A tyrosine on a β-strand stood out in this site, hydrogen-bonding to the backbone of an antibody loop beside a patch of aliphatic side chains. It belonged to the target, small ribosomal subunit protein bS6 from Eubacteriales, and the binder was an antibody Fv. All structures were computed rather than measured, and each verdict on binding came from a predicted score for the interface.

Target sequence: MANQYQLITVLNPANGEEAVNSLIESIKSKIESGATIDALDNLGTKHLAYEINDQREGLYLKVVYTADSEFPKEIERVLNITDGVLRYLTVRVSE

Starting Fv: VH: QVQLVQSGAEVKKPGSSVKVSCKASGGNFRRTINGWVRQAPGQGLEWMGVILPFLAFIDYPQRFQGRVTITADESTATAYMELRSLRSDDTAVYYCARTGDGGSYGNAFVYWGQGTLVTVSS VL: DIQMTQSPSSLSASVGDRVTITCRASDMIIGGLNWYQHKPGEAPKLLIYSASRLYTGVPSRFSGSGSGTDFTLTINNLQPEDFATYYCQQSNFDDHSFGGGTKVEIK

Computed backbone of the complex, before any changes:
């Protein structure tokens, strides 16, 4: 059964624009391997409310995708081992 | 059940600051959006900003940028909103609000505090 | 931020009436479109989320519809407790704008 999910990732911008853009494309690709992307928004680099891994800034990437209910756990497992991902949160937006 | 309890009414002079607290019980304070909404007399609801503690995310509408600071204390599950350089048109009831756990209810503001009246007069 | 325009700003109605309130967004709503009821002296209450989904405990005489930029709240068989101000709102990660409100008054 397919559901719509919102994934927010906080990405480390410290390695420069080219590196973070490559990371964004990698995440996009991984999601597309098992989901349909309904929207992808780069919300830009923002000052963090507190430091994460010694970073004061993070790039917020929002991806809305449609997938089977098992896929969010799969993509989250991938994110857990992806360098440059500081945090992520998945929210199911279609009920 | 989730309850949001706000600090009490305040009377302030123009040019000063106010800090309103919102203590949550129940639910997942850390992984939900915690927001602030106000209503001035005769006016509609307007959002003032949000914080999502887990993602270190904080954002404000442009009209409040620079005057409002929202913070969170995860150890007490308490959110704070500070509004600086108060003017008489900042007289309003200030509400805290929170989205549902796990993204339930489309990220709508499901839970609301009782409101805090802030009166700004000379 | 997306601007939300509600119509009408106020209306007068009688118990038993059907009332319709509209909300128009300045751009496509990608996140949720929600409806709230607000009475003086009380906190706002969620009625409808995701354009058409009824929140728990809300009477079925309330319904929502619409997509894209145009949305509607309908109250059938208006009851005495329904005289209040109603707000639409976008719920997105970084935009939580409310409409200007529609006051429903007893005729």
């Amino acid at each position: 059964m397919a559901n719509q999910y919102q994934l927010i990732t906080v990405l480390n911008p410290a390695n420069g624009e080219e590196a973070v853009n490559s990371l964004i494309e990698s995440i996009k690709s991984k999601i597309e391997s098992g989901a349909t992307i309904d929207a992808l928004d780069n919300l830009g680099t923002k000052h963090l409310a507190y430091e994460i891994n010694d970073q004061r800034e993070g790039l917020y990437l929002k991806v809305v995708y449609t997938a089977d209910s098992e896929f969010p756990k799969e993509i989250e497992r991938v994110l857990n081992i992806t360098d440059g991902v500081l945090r992520y949160l998945t929210v199911r937006v279609s009920e | 059940q989730v309850q949001l309890v706000q600090s009490g009414a305040e009377v302030k002079k123009p040019g000063s600051s106010v800090k309103v607290s919102c203590k949550a019980s129940g639910g997942n304070f850390r992984r939900t959006i915690n927001g602030w909404v106000r209503q001035a007399p005769g006016q509609g609801l307007e959002w003032m900003g949000v914080i999502l503690p887990f993602l270190a995310f904080i954002d404000y509408p442009q009209r409040f940028q620079g005057r409002v600071t929202i913070t969170a204390d995860e150890s007490t599950a308490t959110a704070y909103m500070e509004l600086r350089s108060l003017r008489s048109d900042d007289t309003a009831v200030y509400y805290c609000a929170r989205t549902g756990d796990g993204g339930s209810y489309g990220n709508a503001f499901v839970y609301w505090g009782q409101g805090t009246l802030v009166t700004v007069s000379s | 931020d997306i601007q939300m325009t509600q119509s009408p700003s106020s209306l007068s109605a009688s118990v038993g009436d059907r009332v319709t309130i509209t909300c128009r967004a300045s751009d496509m709503i990608i996140g949720g479109l929600n409806w709230y009821q607000h009475k003086p002296g009380e906190a706002p209450k969620l009625l409808i989320y995701s354009a058409s989904r009824l929140y728990t405990g809300v009477p079925s005489r309330f319904s929502g519809s619409g997509s894209g930029t145009d949305f509607t709240l309908t109250i059938n068989n208006l009851q005495p407790e329904d005289f209040a101000t109603y707000y639409c709102q976008q719920s997105n990660f970084d935009d939580h704008s409310f409409g200007g409100g529609t006051k429903v008054e007893i005729k």

Residues were numbered sequentially along each chain, not by an antibody convention. The tyrosine was target Tyr60, and the loop was CDR-H2, which made most of the starting contacts. Each mutant was built from the best design so far, the incumbent, and compared with it.

The first mutant was heavy Leu55→Gln/Phe57→Tyr. Leu55 had nestled among target Ile8, Val10, Arg87, Tyr88 and Leu89, while Phe57 lay against target Lys46 and Tyr60. The calculation strongly disfavored the pair and gave no reliable pose from which to read contacts. A polar amide may have suited the largely nonpolar patch poorly, although the tyrosine could also have contributed.

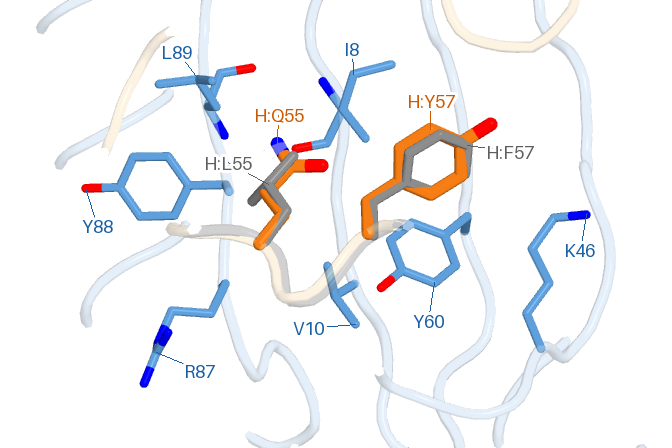
Heavy Leu55→Gln/Phe57→Tyr overlaid on the earlier pose near target Ile8, Val10, Lys46 and Tyr60, with old side chains gray, new ones orange and target residues blue. Here and below, any dashes link polar atoms that lie close in one sampled model; only those that persist from model to model count as bonds in the text.

Heavy Leu55→Phe/Tyr105→Asn put a ring into the same patch and replaced a CDR-H3 residue with no stable target contact. It scored far below the incumbent. Phe55 kept the leucine's partners and also pressed against target Tyr60, but heavy Leu52 lost target Leu89. The ring may have been too bulky, though the two swaps were not separated.

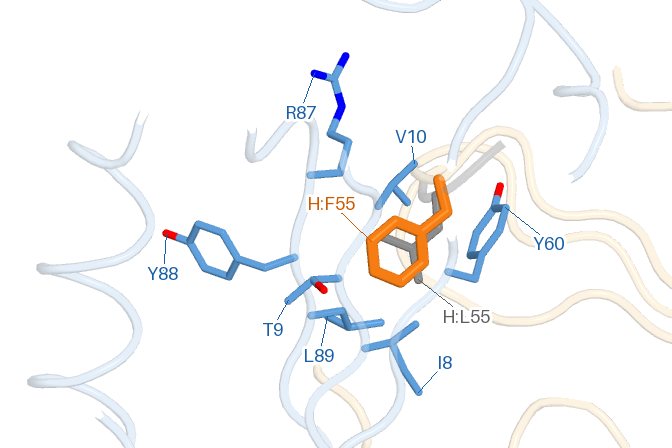
Heavy Leu55→Phe among target Ile8, Val10, Tyr60, Arg87 and Leu89.

In heavy Ala56→Val/Phe57→Glu, the neighbor of Phe57 changed with it. Ala56 had touched target Leu48 and Tyr50, its backbone bonded to that of target Ala49. The mutant was predicted to impair binding severely. Glu57 and heavy Asp59 formed salt bridges with target Lys46, but backbone hydrogen bonds disappeared between Val56 and Ala49, Glu57 and Tyr60, and heavy Phe54 and Tyr50. Charge pairing apparently could not repay a disturbed loop backbone.

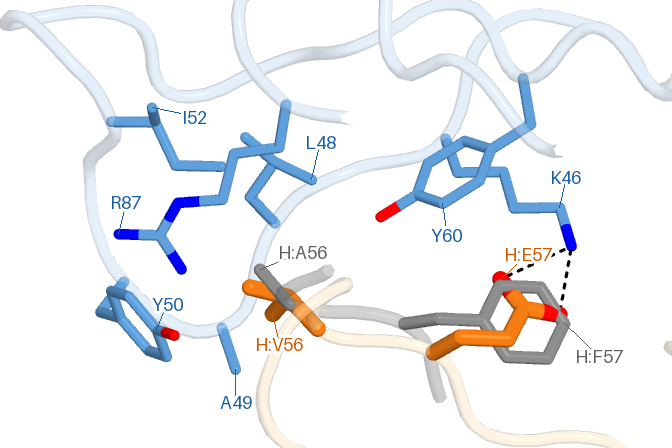
Heavy Ala56→Val/Phe57→Glu with target Lys46, Leu48, Ala49, Tyr50 and Tyr60.

Heavy Ile33→Ala shortened a CDR-H1 residue that had no persistent contact with the target. The swap was computed to be favorable, and this mutant became the incumbent. Ala33 made no lasting contact either, but heavy Asn107 gained a hydrogen bond to target Gln6, and light Ile30 reached target Ala39. Removing bulk perhaps let the surrounding loops settle differently.

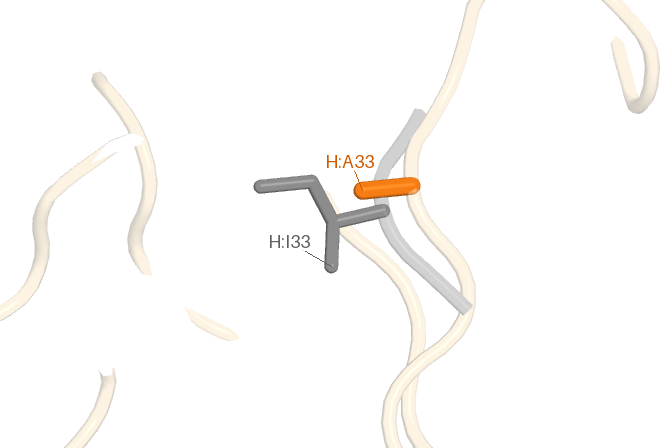
Heavy Ile33→Ala, with no target residue near enough to be drawn.

Next came heavy Pro53→Leu/Gly102→Ser. The backbone of Pro53 had hydrogen-bonded to target Tyr50, while Gly102, in CDR-H3, had no regular partner. The pair scored above the incumbent and was carried forward. Leu53 kept the bond and Ser102 added no stable contact, so the contacts did not explain the gain. Both swaps alter backbone freedom, which may have mattered.

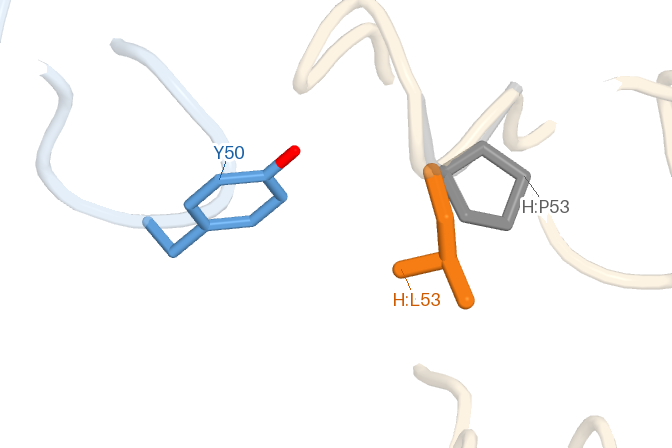
Heavy Pro53→Leu beside target Tyr50.

Heavy Phe54→Lys replaced a ring that rested on target Arg87, at a position whose backbone bonded to target Tyr50 and Arg87. The calculation disfavored it. Lys54 leaned on target Leu89 and lost those bonds, and heavy Asn107 let go of target Gln6. A positive charge was probably unwelcome so near Arg87.

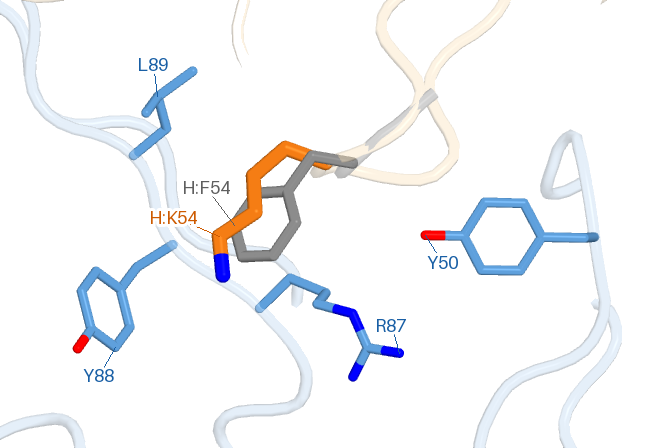
Heavy Phe54→Lys near target Tyr50, Arg87, Tyr88 and Leu89.

Heavy Phe54→Leu/light Arg53→Ser changed that ring again, along with a CDR-L2 arginine that paired with target Glu95 but sat near the like charge of target Arg92. Predicted binding hardly moved, and the incumbent stayed. Leu54 shifted toward target Leu89 as lysine had, yet kept the backbone bonds, suggesting that a nonpolar side chain sufficed. Ser53 only grazed Glu95. Heavy Gly103 gained a backbone bond to Arg92, while several light-chain contacts lapsed.

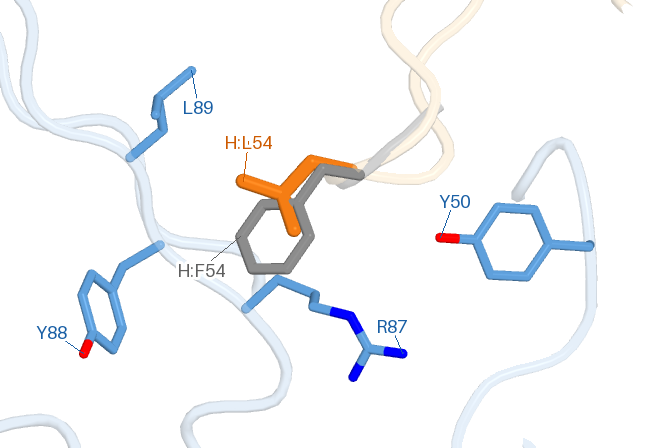
Heavy Phe54→Leu with target Tyr50, Arg87, Tyr88 and Leu89.

Heavy Ala56→Phe/light Gly31→Ile enlarged two small residues. Ala56 by then lay against target Leu48, Tyr50 and Ile52, and Gly31 skimmed target Gln4 and Val93. The combination was computed to be unfavorable. Phe56 additionally reached target Arg87, and Ile31 met target Gln6 and Val93, but heavy Phe54 and Asn107 lost their bonds to Tyr50 and Gln6, respectively. Either bulky newcomer may have displaced its neighbors.

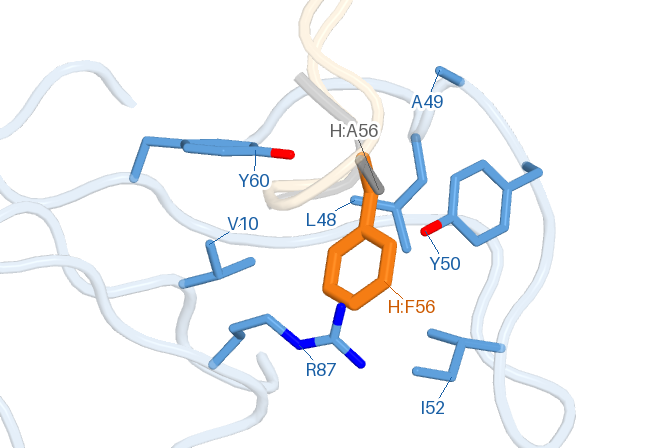
Heavy Ala56→Phe among target Leu48, Ala49, Tyr50, Ile52 and Arg87.

Heavy Leu52→Met/Ile58→Tyr altered the flanks of CDR-H2, which touched target Leu89 and Ala49, respectively. The mutant scored about level with the incumbent and was not kept. Both new residues retained those partners, although light Phe93 lost target Leu43. The flanks seemed more tolerant than the middle of the loop.

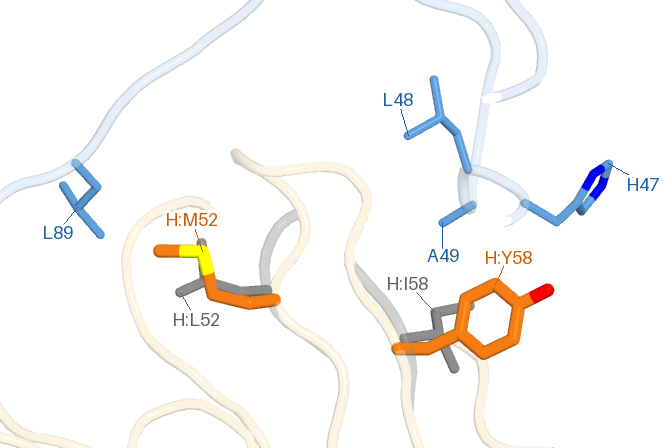
Heavy Leu52→Met/Ile58→Tyr with target His47, Leu48, Ala49 and Leu89.

Heavy Ser104→Thr/light Arg53→Ser combined a residue lacking stable contacts with the arginine paired to target Glu95. The calculation was essentially indifferent. Thr104 found no partner, the salt bridge vanished, and heavy Gly103 again bonded to the backbone of target Arg92. That bond, or relief from repulsion with Arg92, might have offset the loss.

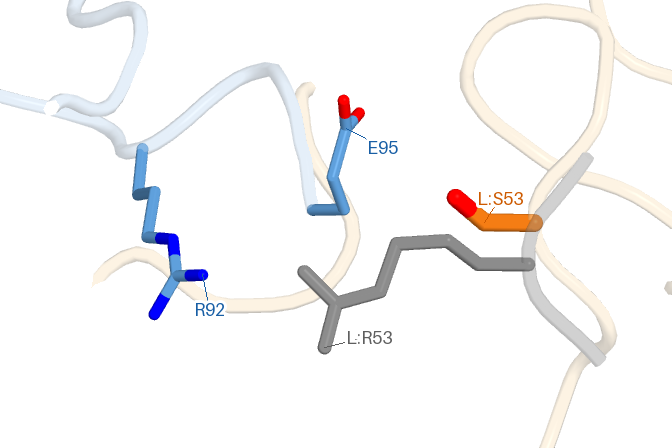
Light Arg53→Ser near target Arg92 and Glu95.

Light Arg53→Tyr/Phe93→Ile changed the same arginine and a CDR-L3 ring that contacted target Ile8, Leu43 and Tyr60, its backbone bonded to target Gln6. Predicted binding was about the same. Tyr53 lay along target Ser94 and Glu95, whereas Ile93 retained only Ile8. New hydrogen bonds from light Tyr49 to Glu95 and from heavy Gly103 to target Arg92 possibly compensated.

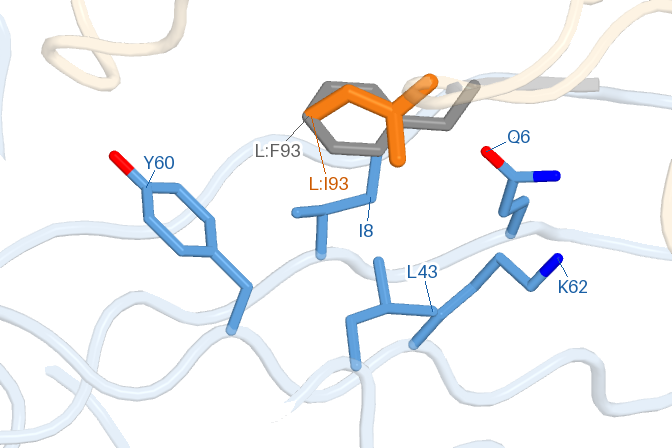
Light Phe93→Ile with target Gln6, Ile8, Leu43, Tyr60 and Lys62.

In heavy Leu52→Val/Gly103→Glu, the leucine had rested against target Leu89, and the glycine had only brushed target Val91 and Arg92. This mutant was predicted to improve binding and took over as incumbent. Val52 nearly withdrew from Leu89, while Glu103 made a salt bridge and a backbone hydrogen bond with Arg92. Heavy Ser102 also bonded to that arginine's backbone. Charge complementarity was the likelier explanation, though neither swap was tested alone.

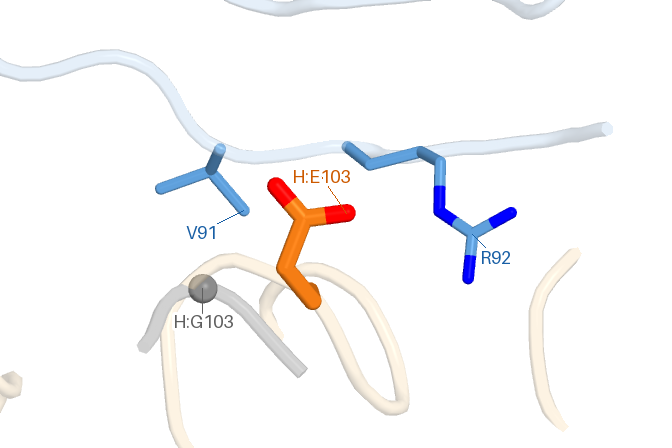
Heavy Gly103→Glu beside target Val91 and Arg92.

Light Arg53→Lys kept the positive charge at the position bridged to target Glu95. It was computed to be roughly neutral. Lys53 scarcely reached the glutamate, which suggested that this salt bridge contributed little.

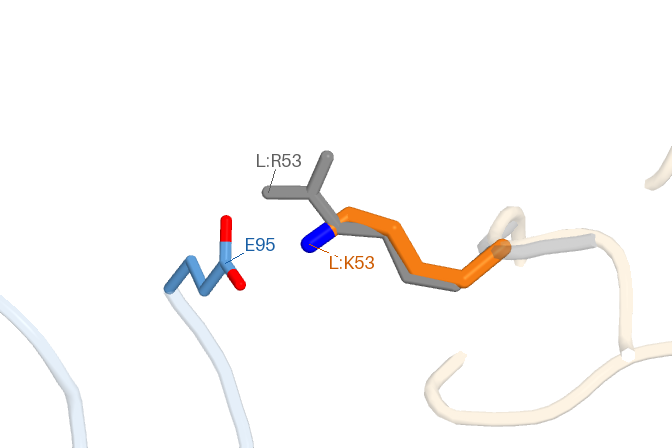
Light Arg53→Lys next to target Glu95.

Heavy Phe54→Leu/light Asn92→Ser revisited the ring on target Arg87 and shortened a CDR-L3 residue hydrogen-bonded to target Lys62. The calculation neither favored nor disfavored the pair. Leu54 again preserved its backbone bonds. Ser92 bonded to both Lys62 and target Gln6, while light Phe93 lost its own bond to Gln6, in what looked like an even exchange.

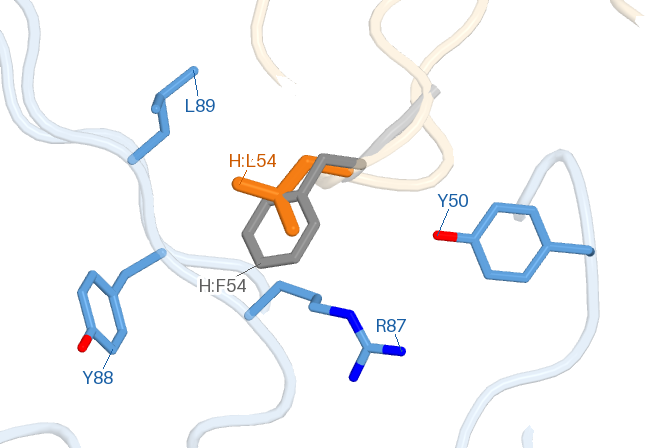
Heavy Phe54→Leu alongside target Tyr50, Arg87, Tyr88 and Leu89.

Heavy Ser102→Arg lengthened a residue whose backbone bonded to that of target Arg92. It scored about even with the incumbent and was not retained. Arg102 kept that bond, touched target Val91 and formed a salt bridge with target Glu76, but heavy Glu103 lost its bridge to Arg92. One charge pair had seemingly replaced another.

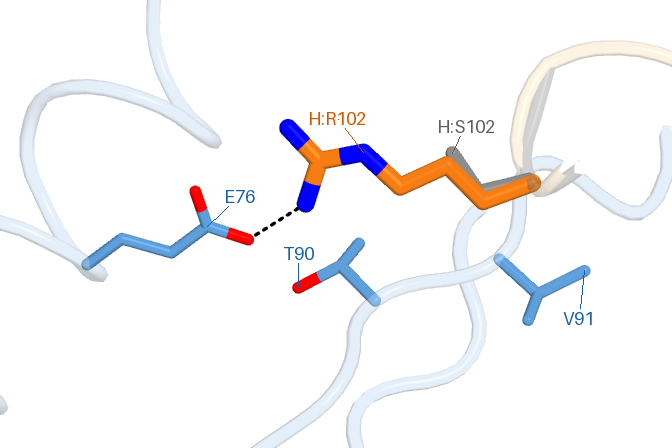
Heavy Ser102→Arg with target Glu76, Thr90 and Val91.

Heavy Leu55→His/Ser102→Arg joined that same swap to a change of the leucine lodged among target Ile8, Val10 and Leu89. The result fell far below the incumbent in the calculation. Arg102 behaved as before, while His55 stayed in the patch, meeting target Tyr60 and losing target Tyr88. Because Arg102 alone had been neutral, the histidine was the probable cause, its flat, polar ring a poor substitute for a branched hydrocarbon.

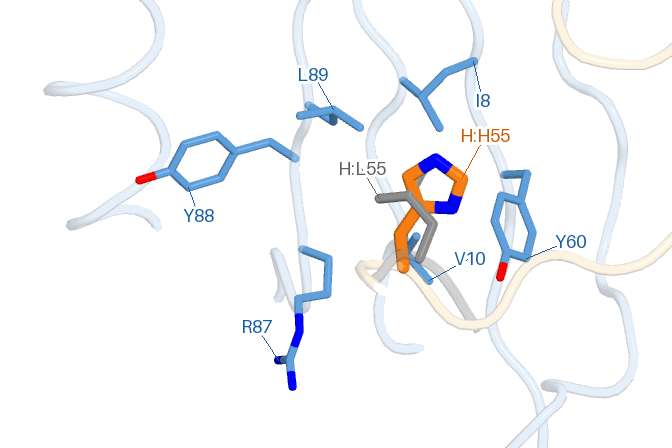
Heavy Leu55→His among target Ile8, Val10, Tyr60, Arg87, Tyr88 and Leu89.

The best design overall carried heavy Ile33→Ala/Leu52→Val/Pro53→Leu/Gly102→Ser/Gly103→Glu, with the light chain unchanged. It scored far above the starting Fv, and its interface was predicted with confidence.

Final Fv: VH: QVQLVQSGAEVKKPGSSVKVSCKASGGNFRRTANGWVRQAPGQGLEWMGVIVLFLAFIDYPQRFQGRVTITADESTATAYMELRSLRSDDTAVYYCARTGDSESYGNAFVYWGQGTLVTVSS VL: DIQMTQSPSSLSASVGDRVTITCRASDMIIGGLNWYQHKPGEAPKLLIYSASRLYTGVPSRFSGSGSGTDFTLTINNLQPEDFATYYCQQSNFDDHSFGGGTKVEIK

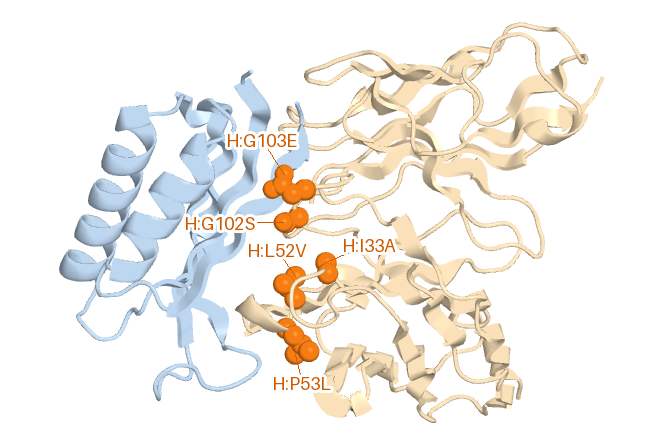
The whole final complex, with the target pale blue, the binder pale orange and side chains that differ from the start as orange spheres.

The predictions favored, above all, keeping the middle of CDR-H2 seated, with its backbone bonded to target Ala49, Tyr50, Tyr60 and Arg87. The patch around target Ile8, Val10 and Leu89 preferred leucine at heavy 55, since every mutant with a polar or aromatic replacement scored far lower. Heavy 54 accepted phenylalanine or leucine. Small alanine at heavy 56 and phenylalanine at heavy 57 remained the best choices, though their alternatives were tried only in pairs.

Beyond that core, the calculation favored alanine at heavy 33, leucine at heavy 53 together with serine at heavy 102, and, alongside valine at heavy 52, an acidic heavy 103 facing target Arg92. Light 53, 92 and 93 tolerated the changes tried. The things to avoid, by these predictions, were a positive charge at heavy 54 beside target Arg87, extra bulk at heavy 55 or 56, and new side-chain contacts bought at the cost of the loop's backbone hydrogen bonds.